# Fitting a minibinder to an Acinetobacter Knr4/Smi1-like protein

How can a small helical protein cover exposed aromatic and aliphatic side chains while also satisfying the charged and polar loops around them? That is the problem posed by this site on a Knr4/Smi1-like domain-containing protein from Acinetobacter.

Target sequence: MIIQKLKQHFINQNLRINQPTTLLEILKFEQKYEVKLPQIFKEYFILFNGTGEANFGDEGYSFFSLTEFRPTKDLKGLENFPHANCFVFSEFLLWVTAYAVKLDEYGNELGIYEICNTHNKVCHHFEEFISMIMTNNCDHLP

Starting binder, 64 residues in three helices: MSSEERRKARKEFKKDLEEFKKKHPKAPSRYESREDHIELLAELAKDNPAAKAFFEAILKKVNG

Predicted starting complex, target first:
């Protein structure tokens, strides 16, 4: 399973990882933000819950916990980010760039968008993003 | 820059970033501070040619 591989990838780098969250905390999040999370993100938060902001692996990325996972519209400087319903899940080297997932009302991923001077879609699914990091693929990511 | 050279340059730059965090333990990792972080990271990398080249390449890509 890709989430367990991601968790092990950072453990192999001797990176401290967050304490996993619970289904109850996920349900509270979904109620608060009126959103349905994709199954892969629920797995991510329950099995791994990220590395924590500014806690970078060897590739330069940190991955956010559920409490750090926030919509772009709630972040100072991103109130007018051009893509609706985007939640930020990762940052690179203290926000030199960052990445958000766009969701529909049914919990489908609509794309992974970069947050830097440009706001382009870099891939479609969280699984693709994770795979690019674990394989050190620099074609679409720094 | 080869994949191995890039990987090594990332590790060197990560060391500079960790040193920065030790000096500024309460500095927020957030978008509103991005421009200040870019300036600080550039200053940290300036005396290491590999780290400087790596960071300049990153900025060209993300500012594109």
């Amino acid at each position: 399973m890709i989430i367990q591989k991601l968790k092990q990838h950072f453990i192999n780098q001797n990176l401290r990882i967050n304490q996993p969250t619970t289904l109850l905390e996920i349900l509270k999040f979904e109620q608060k933000y009126e959103v349905k999370l994709p199954q892969i993100f629920k797995e991510y938060f329950i099995l791994f819950n990220g590395t924590g902001e500014a806690n970078f692996g060897d590739e330069g990325y940190s991955f956010f916990s559920l409490t750090e996972f926030r919509p772009t519209k709630d972040l100072k400087g991103l109130e007018n980010f051009p893509h609706a319903n985007c939640f930020v899940f990762s940052e690179f080297l203290l926000w030199v760039t960052a990445y958000a997932v766009k969701l529909d009302e049914y919990g489908n991923e609509l794309g992974i968008y970069e947050i830097c001077n440009t706001h382009n879609k870099v891939c479609h699914h969280f699984e693709e993003f994770i795979s690019m990091i674990m394989t050190n693929n620099c074609d679409h990511l720094p | 820059m080869s994949s191995e050279e890039r990987r090594k340059a990332r590790k060197e730059f990560k060391k500079d970033l960790e040193e920065f965090k030790k000096k500024h333990p309460k500095a927020p990792s957030r978008y509103e501070s991005r421009e200040d972080h870019i300036e600080l990271l550039a200053e940290l990398a300036k005396d290491n040619p590999a780290a400087k080249a790596f960071f300049e390449a990153i900025l060209k890509k993300v500012n594109g």

All structures here, and all verdicts on whether a swap helps or harms binding, are computed rather than measured. Each step alters the incumbent, meaning the best binder so far, and is compared with it.

## 1. Ser29Pro and Tyr31Phe

Problem: What follows from Ser29Pro, in the loop before helix 2, together with Tyr31Phe in that helix?

Solution: The pair is predicted to weaken binding and is dropped. Ser29 hydrogen-bonds to target Glu91 and Trp95, while Tyr31 rests against target Gly77, Leu78, Trp95 and Ile115. Both swaps remove a hydroxyl, and proline also restricts the backbone, but the variant cannot be placed reliably and neither swap can be singled out.

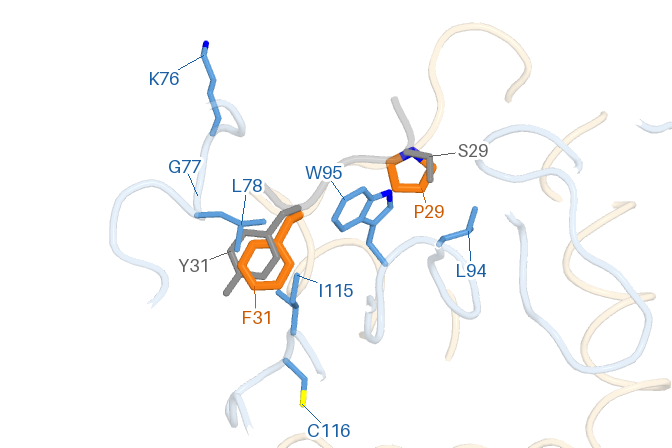
Ser29Pro and Tyr31Phe near target Leu78, Trp95 and Ile115, with old side chains gray, new ones orange and target residues blue. Dashes in these pictures mark polar contacts in a single prediction; a bond that most other predictions lack is treated as absent in the text.

## 2. Arg10Phe and Leu41Ala

Problem: How does the binder fare with Arg10Phe in helix 1 and Leu41Ala in helix 2?

Solution: Predicted binding weakens, so the incumbent stays. Arg10 hydrogen-bonds to target Asn136 and the Pro142 backbone, and Leu41 touches target Leu93. No dependable pose emerges. Phenylalanine cannot supply those bonds and alanine covers less surface, so either could contribute.

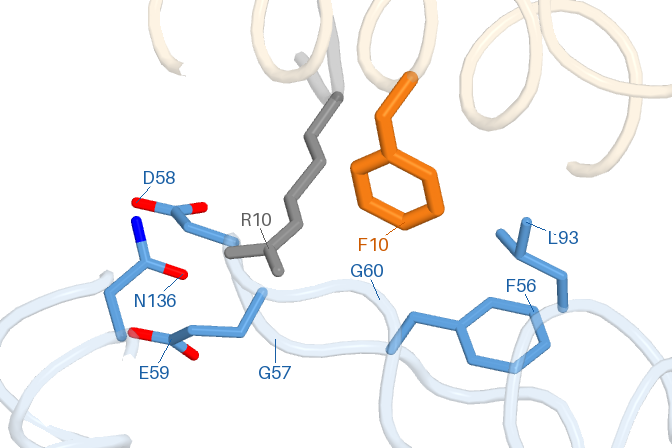
Arg10Phe beside target Asp58, Glu59 and Asn136.

## 3. Glu18Gln

Problem: Does removing a charge from helix 1 with Glu18Gln matter?

Solution: The swap is expected to weaken binding and is set aside. Glu18 only grazes target Phe56, and the variant's placement is uncertain, so the contacts do not explain the result.

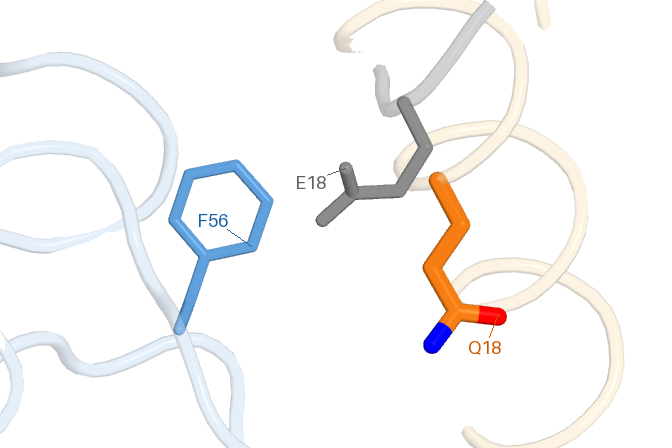
Glu18Gln next to target Phe56.

## 4. Lys15Gln and Arg30Gly

Problem: What happens with Lys15Gln in helix 1 and Arg30Gly in the following loop?

Solution: Together they are predicted to strengthen binding, and both are kept. Position 15 has no lasting target contact in either form. Arg30 brushes target Trp95, and Gly30 brushes both Trp95 and Glu53. Elsewhere, binder Arg10 gains a hydrogen bond to the target's Glu59 backbone, while binder Phe55 leaves target Val96. Glycine may let the loop settle more easily, though its effect is not isolated.

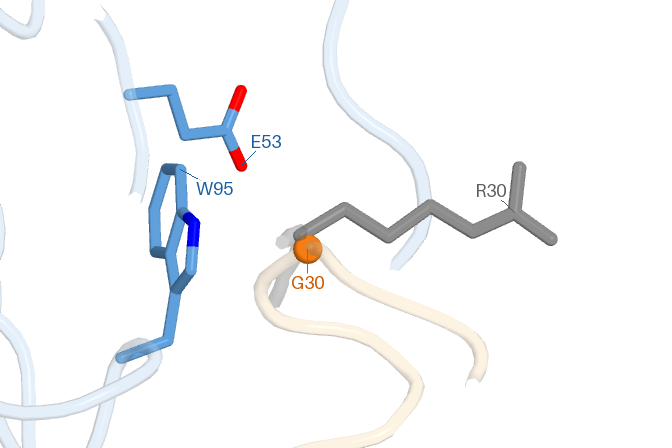
Arg30Gly near target Glu53 and Trp95.

## 5. Lys14Ala

Problem: What is the effect of shortening a helix 1 side chain with Lys14Ala?

Solution: Modelled binding strengthens, making this the incumbent. Lys14 forms a salt bridge with target Asp58, hydrogen-bonds to the Phe56 backbone and lies against Phe56 and Gly57. Alanine keeps only the Phe56 packing, but binder Lys11 now pairs with Asp58. A small, helix-favoring residue apparently suffices when a neighbor supplies the charge.

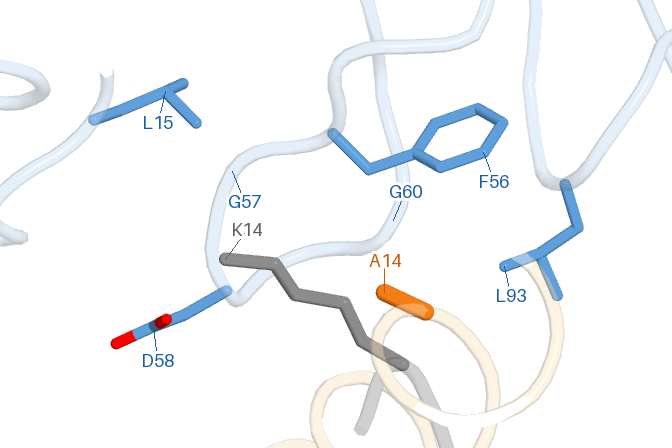
Lys14Ala beside target Phe56, Gly57 and Asp58.

## 6. Lys11Glu

Problem: How does the charge reversal Lys11Glu, in helix 1, play out?

Solution: It is predicted to weaken binding greatly and is discarded. Lys11 holds target Asp58 through a salt bridge, packing and a backbone-to-backbone hydrogen bond. Glutamate makes no stable contact, probably because the two acids repel. Binder Arg10 also loses its bonds to the target backbone at Glu59 and Pro142.

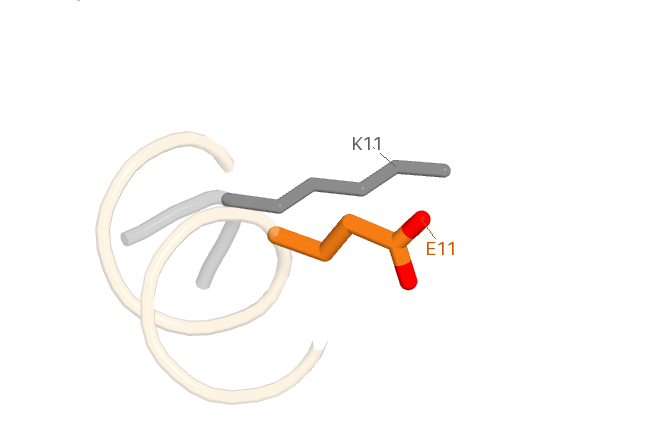
Lys11Glu, with the old binder laid onto the new pose and no target residue near enough to draw.

## 7. Tyr31Ile

Problem: What comes of exchanging a ring for a branched chain with Tyr31Ile in helix 2?

Solution: Weaker binding is predicted, and the incumbent stands. Isoleucine still meets target Leu78 and Trp95 but misses Gly77 and Ile115, and binder Arg34 stops packing against target Val96. In this design, the smaller side chain seems to fill the patch less well.

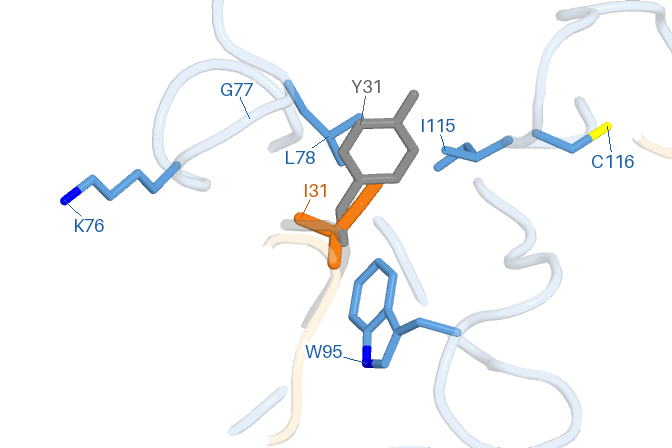
Tyr31Ile among target Gly77, Leu78, Trp95 and Ile115.

## 8. Lys11Asn

Problem: How does the neutral swap Lys11Asn in helix 1 compare with the incumbent?

Solution: It weakens computed binding, so lysine stays. Asparagine touches target Asp58 but lacks the salt bridge and backbone hydrogen bond. The penalty is milder than with glutamate, suggesting that Asp58 prefers a positive partner to a neutral one, and a neutral one to an acid.

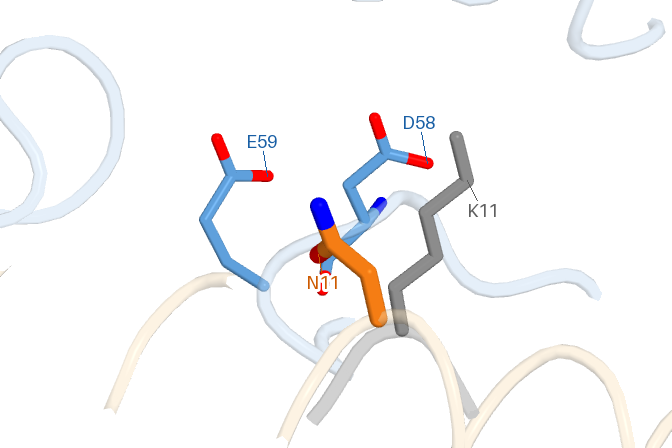
Lys11Asn near target Asp58 and Glu59.

## 9. Glu32Tyr

Problem: What does Glu32Tyr do near the start of helix 2?

Solution: Binding is predicted to weaken sharply, and the swap is rejected. Glu32 lies against target Lys76 and forms a salt bridge with it. The variant has no trustworthy pose, but the loss of that charge pair is a plausible cause.

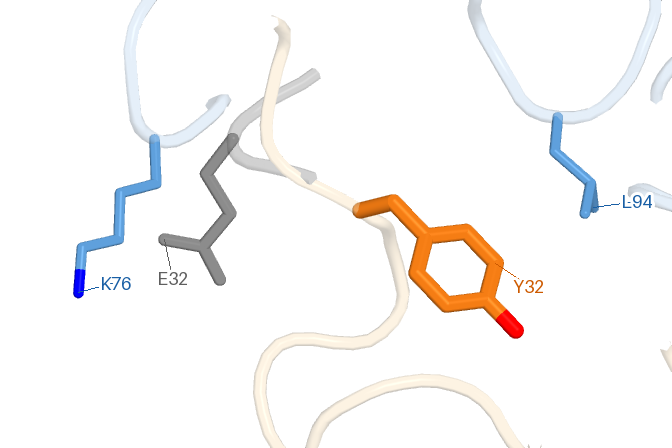
Glu32Tyr near target Lys76 and Leu94, with the variant laid onto the earlier design's pose.

## 10. Arg10Asp

Problem: Where does Arg10Asp, in helix 1, leave the design?

Solution: Predicted binding is far weaker, so arginine remains. Arg10 packs against target Glu59 and Phe92, and hydrogen-bonds to Asn136 and the backbones of Glu59 and Pro142. Aspartate merely skims target Asp58, the binder shifts, and its Lys11 salt bridge disappears. A short acid probably lacks both the reach and the charge for this acidic loop.

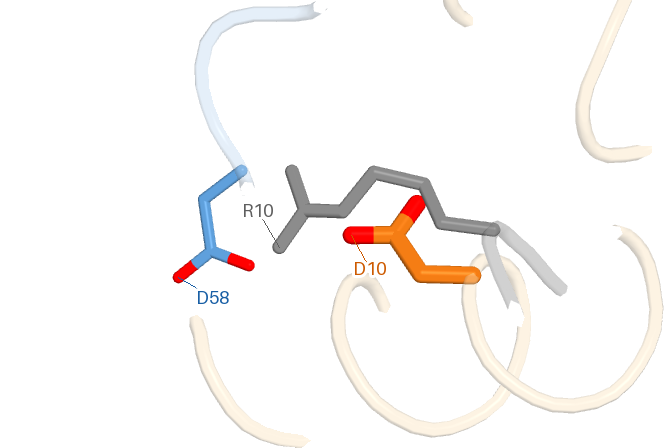
Arg10Asp near target Asp58, with the old binder laid onto the new pose.

## 11. Gly30Gln and Tyr31Arg

Problem: What results from Gly30Gln and Tyr31Arg, where the loop enters helix 2?

Solution: The combination is expected to weaken binding substantially and is not kept. Gln30 adds only a faint touch on target Leu75. Arg31 retains target Leu78, Trp95 and Ile115, loses Gly77 and hydrogen-bonds to the Cys116 backbone. A charge on a hydrophobic patch, or reduced loop freedom, may outweigh the new bond.

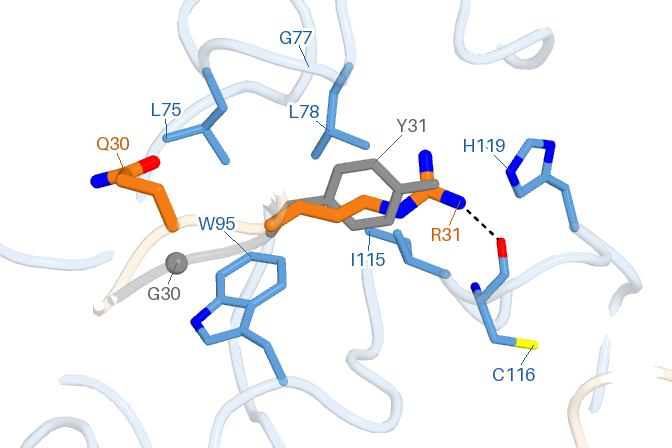
Gly30Gln and Tyr31Arg near target Leu75, Leu78, Trp95 and Cys116.

## 12. Ser3Asn, Lys11Leu and Gly30Pro

Problem: How do Ser3Asn and Lys11Leu in helix 1 combine with Gly30Pro in the loop?

Solution: They severely weaken modelled binding, and all are dropped. In the incumbent, Ser3 hydrogen-bonds to target Asn136, Lys11 pairs with target Asp58, and Gly30 scarcely meets the target. The variant finds no reliable placement. Losing the lysine's charge fits steps 6 and 8, although the other swaps may share the blame.

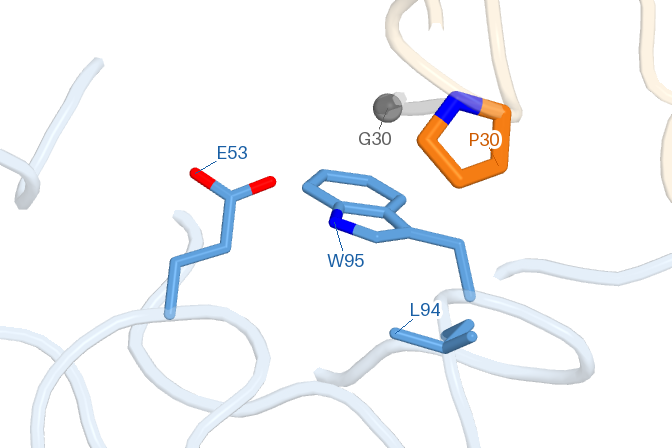
Gly30Pro near target Glu53, Leu94 and Trp95.

## 13. Arg34Gln

Problem: What is the outcome of Arg34Gln in helix 2?

Solution: This swap is predicted to strengthen binding and joins the incumbent. Arg34 lies across target Trp95, Val96 and Cys116, hydrogen-bonding to Asn117 and the Val96 backbone. Glutamine keeps just the packing and backbone bond at Val96, while binder Arg7 gains contact with target Asn136. The contacts alone do not explain the gain; perhaps a neutral amide is easier to bury here than a charge.

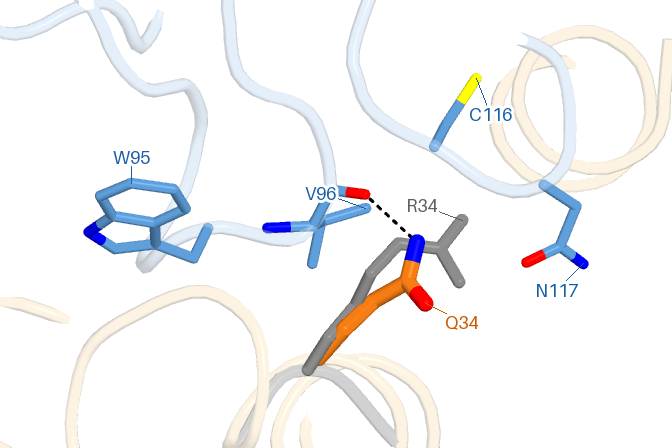
Arg34Gln beside target Trp95, Val96, Cys116 and Asn117.

## 14. Arg10Asp

Problem: With Gln34 now in the binder, how does Arg10Asp in helix 1 behave?

Solution: Again it greatly weakens predicted binding and is rejected. Arg10 touches target Glu59 and bonds to Asn136 and the Pro142 backbone, whereas the variant cannot be positioned with confidence. The repeat supports a mismatch between aspartate and these acidic surroundings.

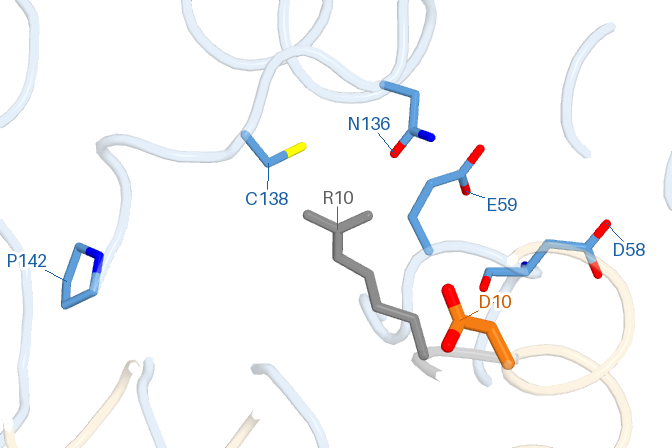
Arg10Asp near target Asp58, Glu59, Asn136 and Pro142.

## 15. Val62Arg

Problem: What does Val62Arg do at the end of helix 3?

Solution: Much weaker binding is predicted, so valine stays. Val62 rests on target Cys116 and pairs backbone to backbone with Asn117. Arginine keeps Cys116 and hydrogen-bonds to Asn117, but the backbone pairing moves to target Thr118. That change or the added charge may be costly, though the contacts hardly account for so large a loss.

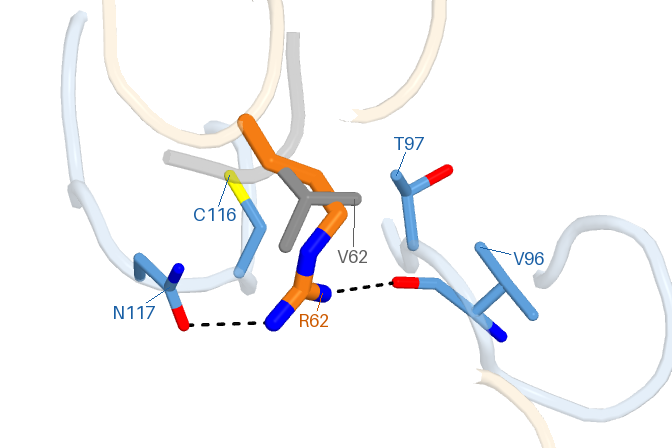
Val62Arg near target Thr97, Cys116 and Asn117.

## 16. Leu17Pro and Val62Tyr

Problem: What follows from Leu17Pro in helix 1 plus Val62Tyr in helix 3?

Solution: Computed binding weakens drastically, and the incumbent holds. Leu17 nestles against target Leu93 and Leu94, and Val62 against target Cys116. The variant yields no credible pose. Proline could disrupt the helix and tyrosine could crowd its site, but their effects cannot be separated.

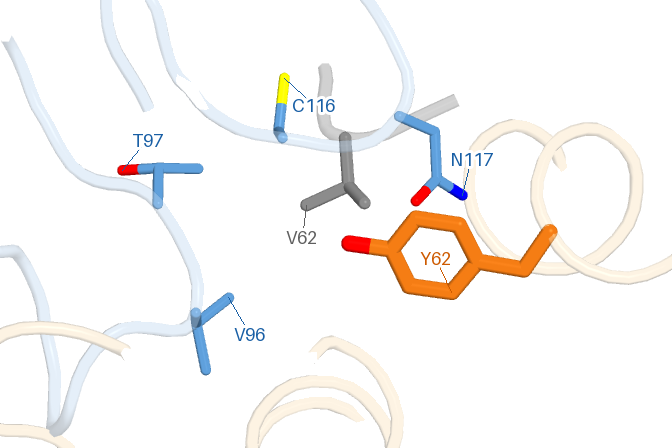
Val62Tyr near target Cys116 and Asn117, with the variant laid onto the earlier design's pose.

## 17. Glu18Gln, Tyr31Ile and Lys61Arg

Problem: What happens with Glu18Gln, Tyr31Ile and Lys61Arg, one in each helix?

Solution: The trio is predicted to strengthen binding and is carried forward. Gln18 still touches target Phe56 but loses the hydrogen bond that Glu18 now makes to its backbone. Ile31 retains target Gly77, Leu78 and Trp95 while giving up Ile115. Arg61 keeps target Leu141 and Pro142, trades a hydrogen bond to the Asp139 backbone for one to the His140 backbone, and adds a salt bridge with Glu114. Since the other swaps each lost alone, that bridge is a tempting explanation. However, they were tested in earlier incumbents, and Lys61Arg is not isolated.

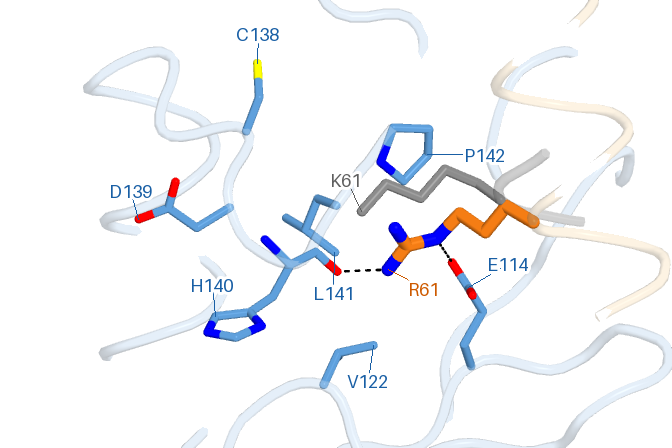
Lys61Arg among target Glu114, His140, Leu141 and Pro142.

## 18. His37Asn

Problem: How does the design respond to His37Asn in helix 2?

Solution: Binding is expected to weaken greatly, so histidine is retained. Both residues lie against target Leu94 and hydrogen-bond to its backbone, leaving the loss unexplained locally. Farther away, some contacts form while others vanish, including that of binder Phe54 with target Pro142.

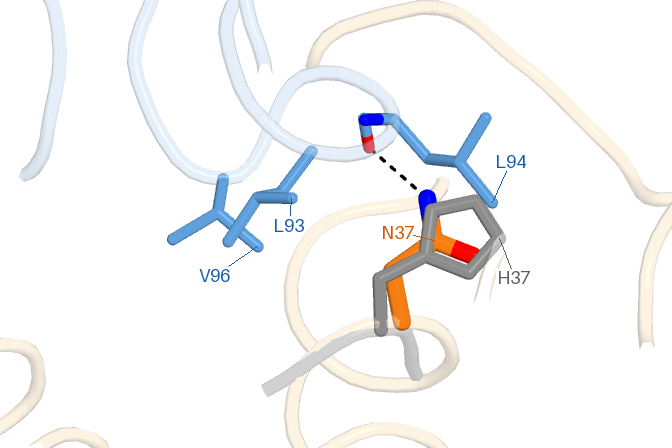
His37Asn beside target Leu93, Leu94 and Val96.

## The resulting design

The best design comes from step 17 and is predicted to bind far more strongly than the start, with a confidently modelled interface. It carries Lys14Ala, Lys15Gln, Glu18Gln, Arg30Gly, Tyr31Ile, Arg34Gln and Lys61Arg.

Final sequence: MSSEERRKARKEFAQDLQEFKKKHPKAPSGIESQEDHIELLAELAKDNPAAKAFFEAILKRVNG

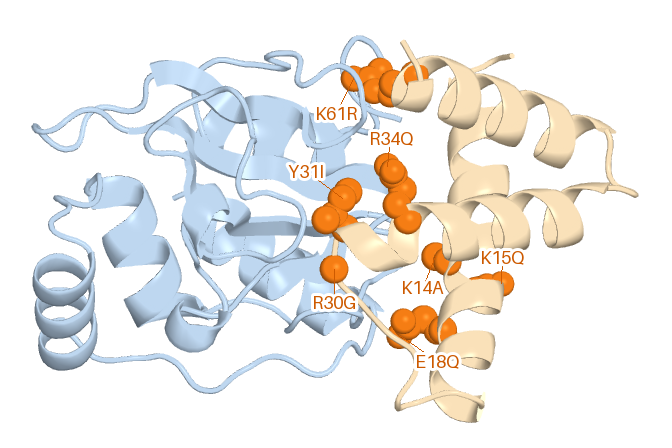
The final complex, with the target pale blue, the binder pale orange and side chains that differ from the start as orange spheres.

## What this target wants

The predictions favor matched charges around a hydrophobic center. Binder Arg10 and Lys11 offer long, positive side chains to the target's Asp58 and Glu59 loop, and binder Glu32 offers an acid to target Lys76. Binder Arg61 reaches target Glu114, although its benefit is inferred from a combined step.

In the center, binder Phe13, Ala14 and Leu17 cover target Phe56, Leu93 and Leu94, while binder Ile38 and Leu41 cover target Val96. An uncharged, largely hydrophobic residue at binder position 31 meets target Leu78 and Trp95. Binder Gln34 and His37 bond to the target backbone and are preferred to arginine and asparagine, respectively. Compact side chains are favored at binder positions 14 and 62, and possibly glycine at 30.

The predictions argue against acids at binder positions 10 and 11, removing the charge at 11 or 32, and arginine at 62. Every proline-bearing variant also loses, though always alongside other swaps. Above all, they favor side chains whose charge and size suit their surroundings, even when those make fewer contacts.